Minibinder replacements against a Calditrichota Hpt domain

The binder covers a mostly helical surface of an Hpt domain-containing protein from Calditrichota. A leucine-rich hydrophobic patch lies at its centre, bordered by a row of acidic side chains and by a helix that presents arginine, histidine and threonine.

Target sequence: MHDTIIDQQELMERIGGDMELLEELLELFEEDYPELLASIQHAIEIQDGESLKRSAHTLKGAVGNFAALKAHALAFELEKKGEAGDFSDASTLLTQLESAIHEFKDALKALAPSV

Starting minibinder, 73 residues: SRVIRRIRELISEFERSGGNFSREAIERFEREFEELKAGAKSELGFDEYDDYWELVFELLKLIRQARRKAEAQ

Predicted structure:
């Protein structure tokens, strides 16, 4: 299975080639994403399908703004599990999602080094 | 929500003006945007963040474009 970390062409189209915009968006994401992950973890812990669906949907949208295809797909899998009320493998998917988020953040930093 | 509605209003204002604002006006928009982002942490539910993130992306892009125009003069 082929998992793309970031679609760089789509990302550049979304940001219009503005690397400073990308840096600001990444800073905002870094500030917010721990709370989003904590919400997903909590929904899994209390087995709340609606909360899992909604929290995963939110993170899916946030990572989608960066064309982060791998993280987006994992968040979508968690959203589908929330919709189905199915918590099997949810913790494993969350661990994979956390790893995918670190991967795409590292890739973005390589594209837009700090000045 | 109130945060979402206000961000949409700001985007609309930028679109109507073509991003033609004084540097002083842009600074006011930037301060309001920071206040809206701070308010979002307490006011938005989890399901509102997808709309919020797309709107934040768009407004930030519009503010930056307007700032570049103002600096090019």

All structures and binding effects here are inferred by computation, not observed.

At the start, Trp53, Phe57 and Leu60 on the binder's third helix cover the patch, which includes target Leu21, Leu25, Leu28 and Phe29. Each mutant is made from the template, meaning the best design so far, and is compared with it.

When K37W is introduced into the starting design, predicted binding to the target is greatly improved. Lys37, on the binder's second helix, rests against target Leu28. Tryptophan keeps that contact, reaches target Asp32 and hydrogen bonds to Glu31, while binder Phe33 also settles against Leu28. The indole probably suits this border because it offers both a broad nonpolar face and an NH donor. This mutant becomes the template.

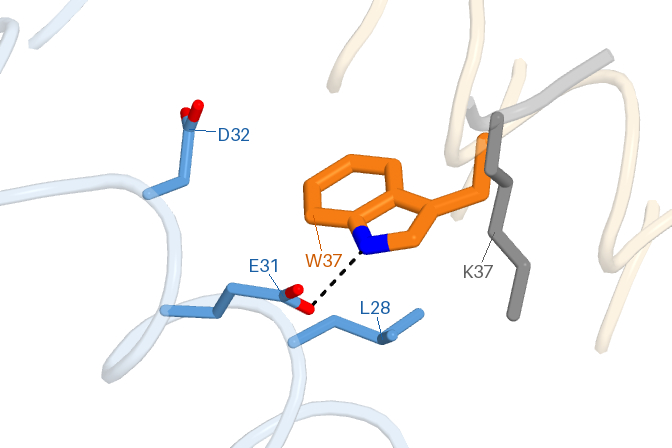
K37W, with the old side chain in gray, the new one in orange, and target Leu28, Glu31 and Asp32 in blue. Here and below, any dashes link polar atoms that lie close in one sampled model; only those that persist from model to model count as bonds in the text.

In the presence of F57Y, predicted binding is sharply diminished. Phe57, on the binder's third helix, lies against target Arg14, Ile15, Leu25 and Asn65. Tyrosine retains the Leu25 packing but exchanges the rest for hydrogen bonds to the backbone of Arg14 and Ile15, and binder Arg64 loses its salt bridge to target Asp18. In this setting, the new bonds may not repay the lost packing and the cost of taking a hydroxyl out of water.

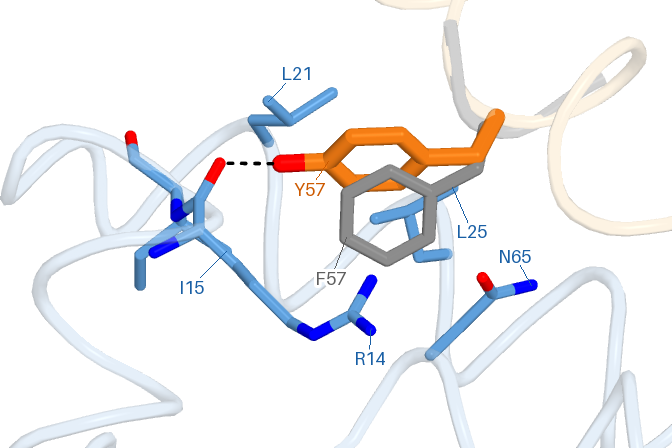
F57Y beside target Arg14, Ile15, Leu21, Leu25 and Asn65.

Relative to the template, F33Y, K61R and R64N together are predicted to weaken the association severely. In the template, binder Phe33 touches target Leu28, Lys61 meets target Arg14 and Leu21, and Arg64 pairs with target Asp18, Glu20 and Glu24. The mutant cannot be placed reliably on the target, so there are no new contacts to explain the loss, and no single replacement can be blamed.

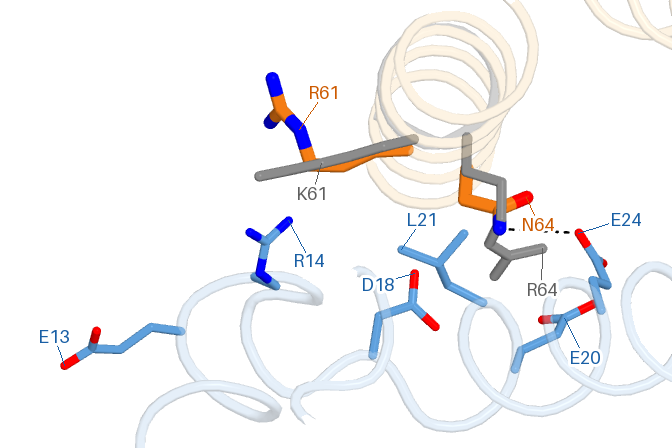
R64N and K61R with target Arg14, Asp18, Glu20, Leu21 and Glu24.

When K61R alone is introduced, modelled binding is essentially unchanged. At this third-helix position, arginine leans on target Leu21 as lysine does, but lacks the hydrogen bond to the backbone of target Arg14. That bond seems dispensable, and K61R by itself is unlikely to explain the preceding loss. The template keeps Lys61.

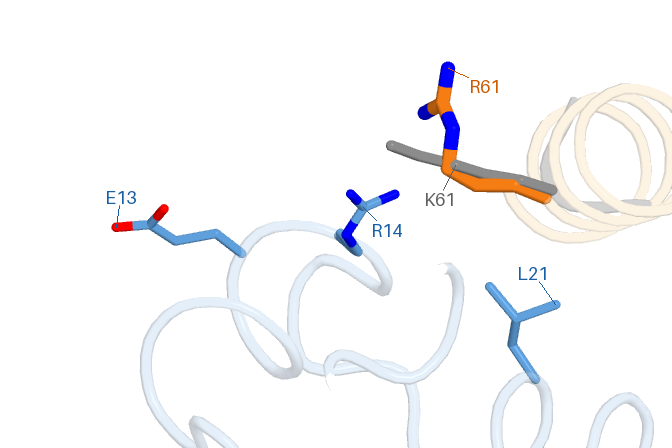
K61R near target Glu13, Arg14 and Leu21.

With R64L present, computed binding is much diminished. Leucine, toward the end of the binder's third helix, touches target Leu21 and Glu24 but cannot make arginine's salt bridges to Asp18, Glu20 and Glu24. Binder Arg68 picks up target Glu20, apparently without making up the difference. A likely cost is a wholly nonpolar side chain beside carboxylates that need water or a polar partner.

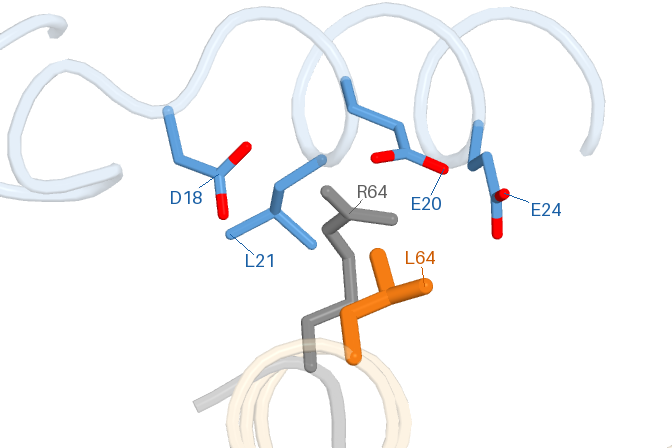
R64L among target Asp18, Glu20, Leu21 and Glu24.

Relative to the template, Y49W greatly weakens the predicted association. Tyr49, in the loop before the binder's third helix, contacts target Leu36 and Thr58, whereas tryptophan meets only Thr58. Packing is also lost between binder Asp50 and target His57, and between binder Leu60 and target Leu21. The bulkier ring may shift how the binder sits.

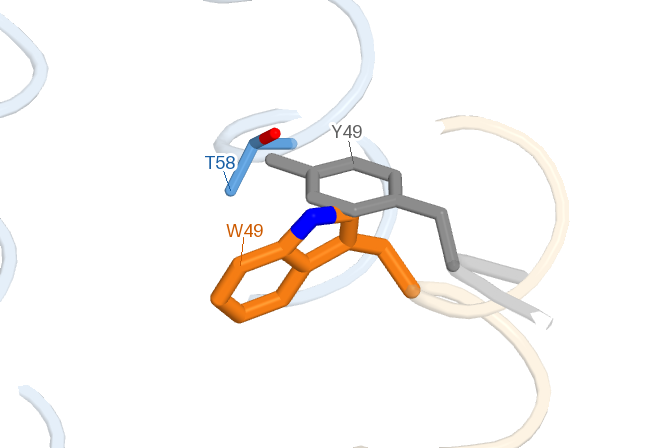
Y49W beside target Thr58, with the old binder laid onto the new pose.

When L60M is introduced, binding is predicted to weaken. Binder Leu60 fits against target Leu21, Glu24 and Leu25. Methionine gives up Leu21, and nearby binder Phe57 trades its contact with target Arg14 for one with Phe66. Branched leucine plausibly fills this spot better than a slender, flexible chain, although both are hydrophobic.

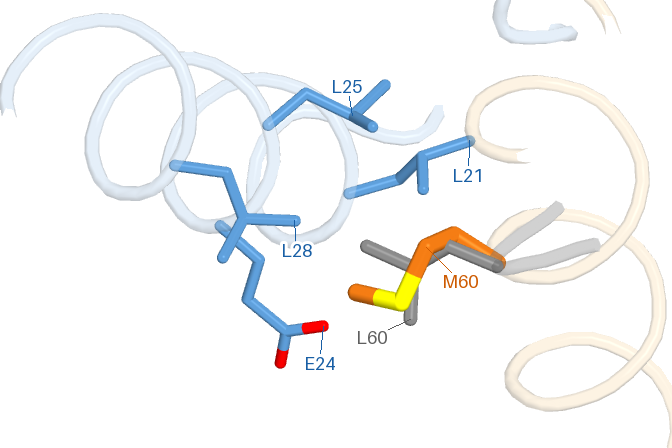
L60M with target Leu21, Glu24, Leu25 and Leu28.

In the presence of R64H, modelled binding appears enhanced. Histidine preserves arginine's packing against target Glu20 and Leu21, and makes a hydrogen bond to Glu24 in place of the salt bridges. Taken with the leucine result, this suggests that the position benefits from packing combined with a polar bond, and that salt bridges are optional. The shorter side chain may also lose less freedom on binding. His64 joins Trp37 in the template.

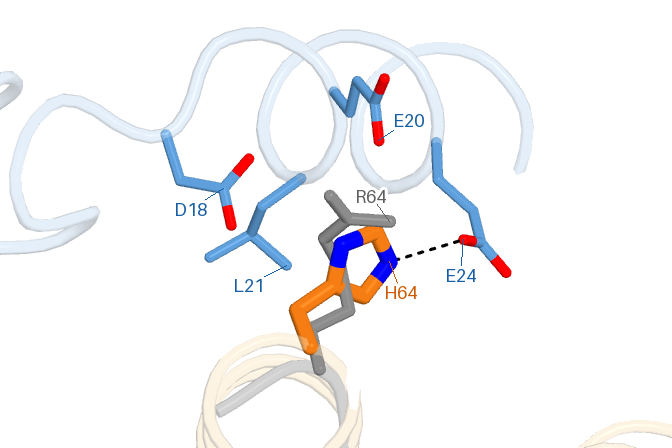
R64H among target Asp18, Glu20, Leu21 and Glu24.

Relative to this new template, D50N weakens the computed association. Asp50, in the binder's loop, both touches target His57 and hydrogen bonds to it; asparagine stays in contact but loses the bond. Since the side chains are nearly the same size, the carboxylate's charge or its strength as an acceptor is probably what matters.

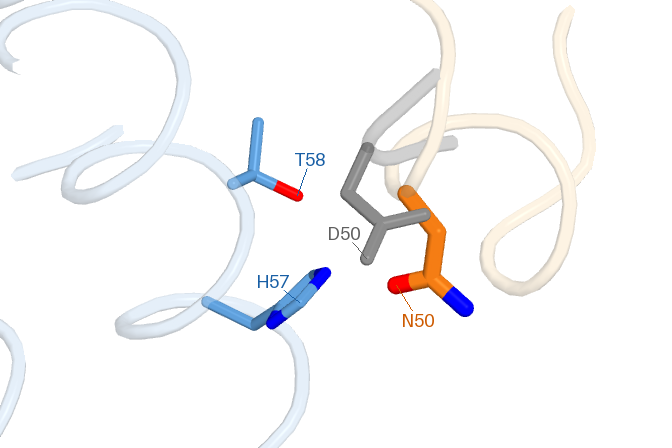
D50N beside target His57 and Thr58.

When E34R, F46W and F57Y are introduced together, predicted binding is improved. Glu34, on the binder's second helix, has no lasting target contact, whereas arginine forms salt bridges with target Glu24, Glu27 and Glu31. In the loop, Phe46 lies against target Arg54, but tryptophan only grazes target Asp32. Tyr57 gives up phenylalanine's contact with target Ile15 and hydrogen bonds to the Arg14 backbone, this time staying packed against Arg14, Leu25 and Asn65.

The loop also changes partners. Binder Asp47 and Asp50 engage target Arg54, while Tyr49 leaves target Leu36 and Thr58, and Asp50 loses its bond to target His57. The charge reversal is an appealing explanation, given how F57Y fares alone, but its contribution is not isolated. All three replacements pass into the template.

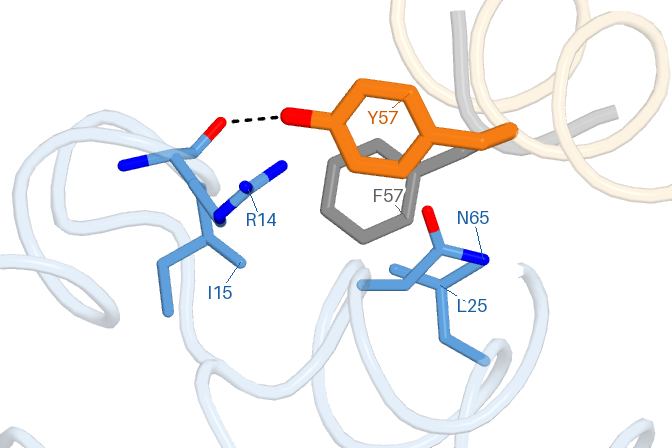
F57Y in the combined mutant, with target Arg14, Ile15, Leu25 and Asn65.

In the presence of Y57F, L59S and K61R, expected binding falls steeply. Binder positions 57 and 61 keep their packing, but both lose their hydrogen bonds to the backbone of target Arg14, and binder Arg34 lets go of target Glu27. Neither leucine nor serine at position 59 steadily contacts the target, though serine could destabilize the third helix. These effects cannot be separated here.

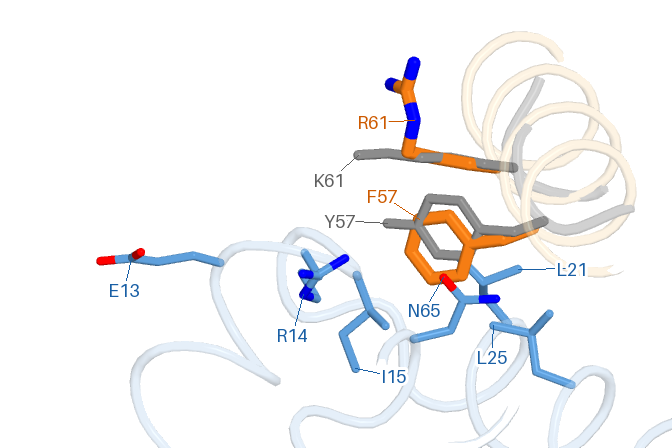
Y57F and K61R with target Arg14, Ile15, Leu21, Leu25 and Asn65.

Relative to the template, I7L is predicted to weaken the association greatly. Position 7 is on the binder's first helix, and neither side chain holds a target contact, so direct contacts do not explain the result. Elsewhere, binder Lys41 and Asp47 lose hydrogen bonds to target Glu31 and Arg54, respectively. Altered packing within the binder may be passed on to the interface.

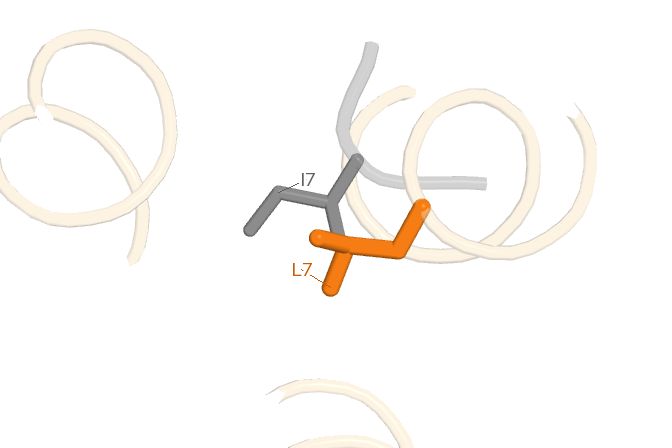
I7L, with no target residue close enough to be drawn.

When D47Y is introduced, modelled binding is far weaker. Asp47, in the binder's loop, has a backbone hydrogen bond with target Arg54, while tyrosine finds no stable partner. Binder Asp50 and Asp51 also lose hydrogen bonds to target Thr58 and His57, respectively. The small acidic residue may support a loop shape that the aromatic ring disturbs.

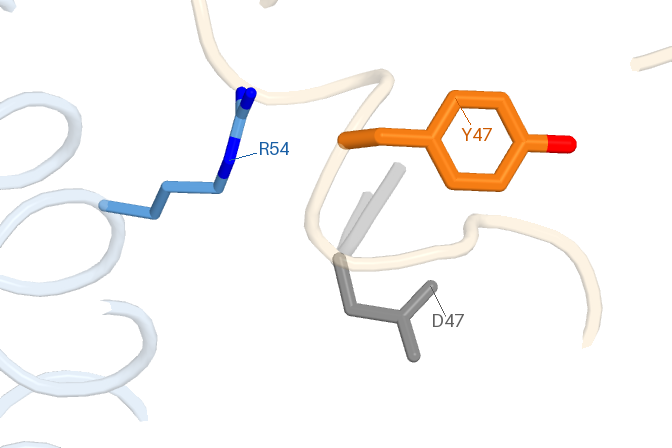
D47Y near target Arg54, with the old binder laid onto the new pose.

With F21L, D47Y and Y57F present, predicted binding is greatly diminished. Binder loop position 21 has no steady target contact before or after. Tyr47 loses the bond to target Arg54 and merely brushes His57, and the salt bridge from binder Asp50 to Arg54 disappears. Phe57 lacks tyrosine's bond to target Arg14 but adds packing against Ile15 and Phe66. D47Y could account for the loss, since it is damaging alone, leaving the effects of the other replacements uncertain.

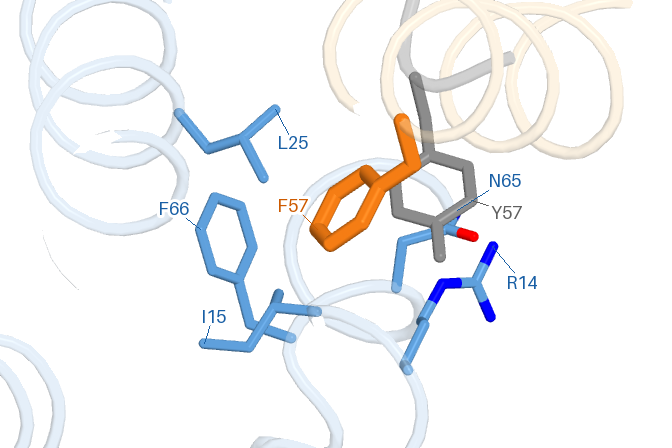
Y57F with target Arg14, Ile15, Leu25, Asn65 and Phe66.

Relative to the template, the combination of F29L, Y57F and K61R sharply weakens the computed association. Neither residue at position 29, on the binder's second helix, steadily engages the target. Phe57 gains target Ile15 and Arg61 stays on target Leu21, but the hydrogen bonds to the target's Arg14 backbone again vanish. Losing them together may be costly, although a smaller side chain at position 29 could also loosen the binder's fold.

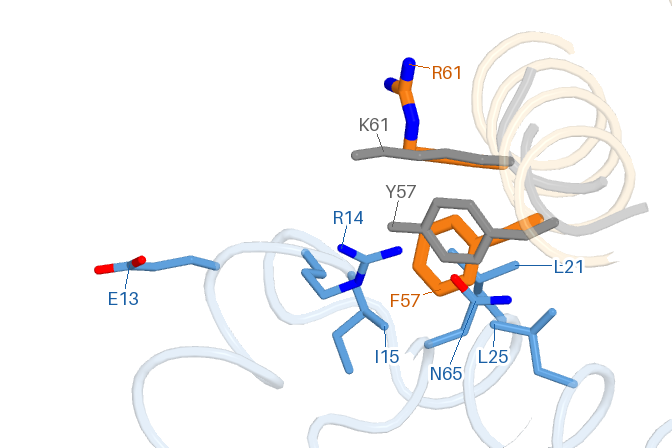
Y57F and K61R near target Glu13, Arg14, Ile15, Leu21, Leu25 and Asn65.

When D50E is introduced, predicted binding stays about the same. Glutamate retains the salt bridge to target Arg54 and the backbone hydrogen bond with Thr58, while its packing moves from Arg54 to His57. Alongside D50N in an earlier template, this suggests that charge matters more than length at this loop position. The template keeps Asp50.

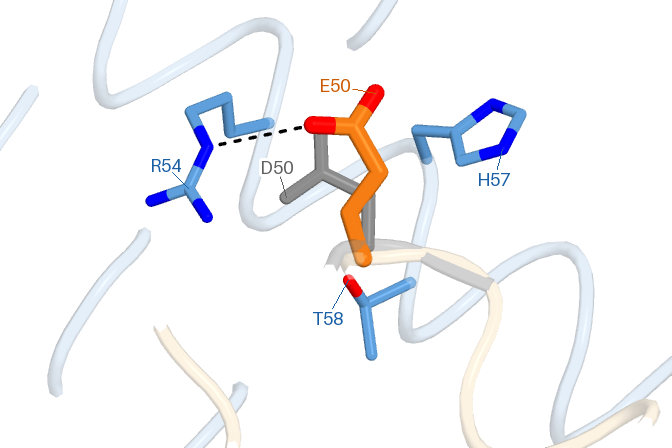
D50E beside target Arg54, His57 and Thr58.

The best design overall carries E34R, K37W, F46W, F57Y and R64H. Its interface is modelled with confidence, and it is predicted to bind far better than the starting design.

Final sequence: SRVIRRIRELISEFERSGGNFSREAIERFEREFRELWAGAKSELGWDEYDDYWELVYELLKLIHQARRKAEAQ

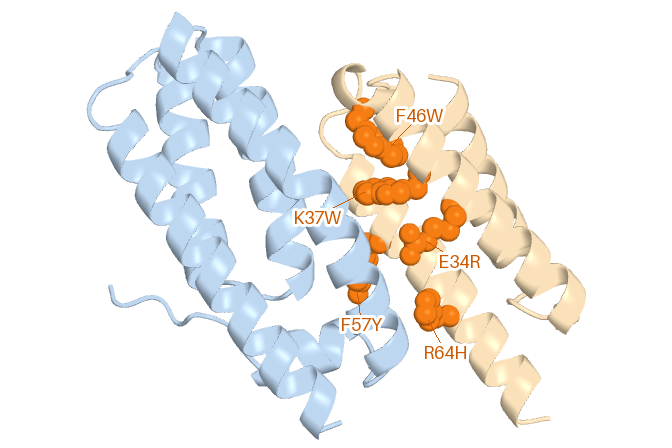
The whole final complex, with the target pale blue, the binder pale orange and the side chains that differ from the start as orange spheres.

The predictions favor a binder that covers the target's leucine patch with Phe33, Trp37, Trp53, an aromatic ring at 57 and leucine at 60. Trp37, which pairs packing with a hydrogen bond at the acidic border, gives the clearest single gain. Tyrosine at 57 is unfavorable alone in an early template, and belongs to an improved design only in a combination where it stays well packed.

Around the patch, the predictions favor polar partners for the target's carboxylates: histidine at binder position 64 and, less certainly, arginine at 34. Position 61 accepts lysine or arginine when changed alone. Facing target Arg54 and His57, the binder's loop does best with aspartate at 47 and either acidic residue at 50. The changes to avoid are leucine at 64, methionine at 60, a neutral amide at 50 and added aromatic bulk at 47 or 49. Even conservative replacements away from the interface, such as I7L, can carry a large predicted cost.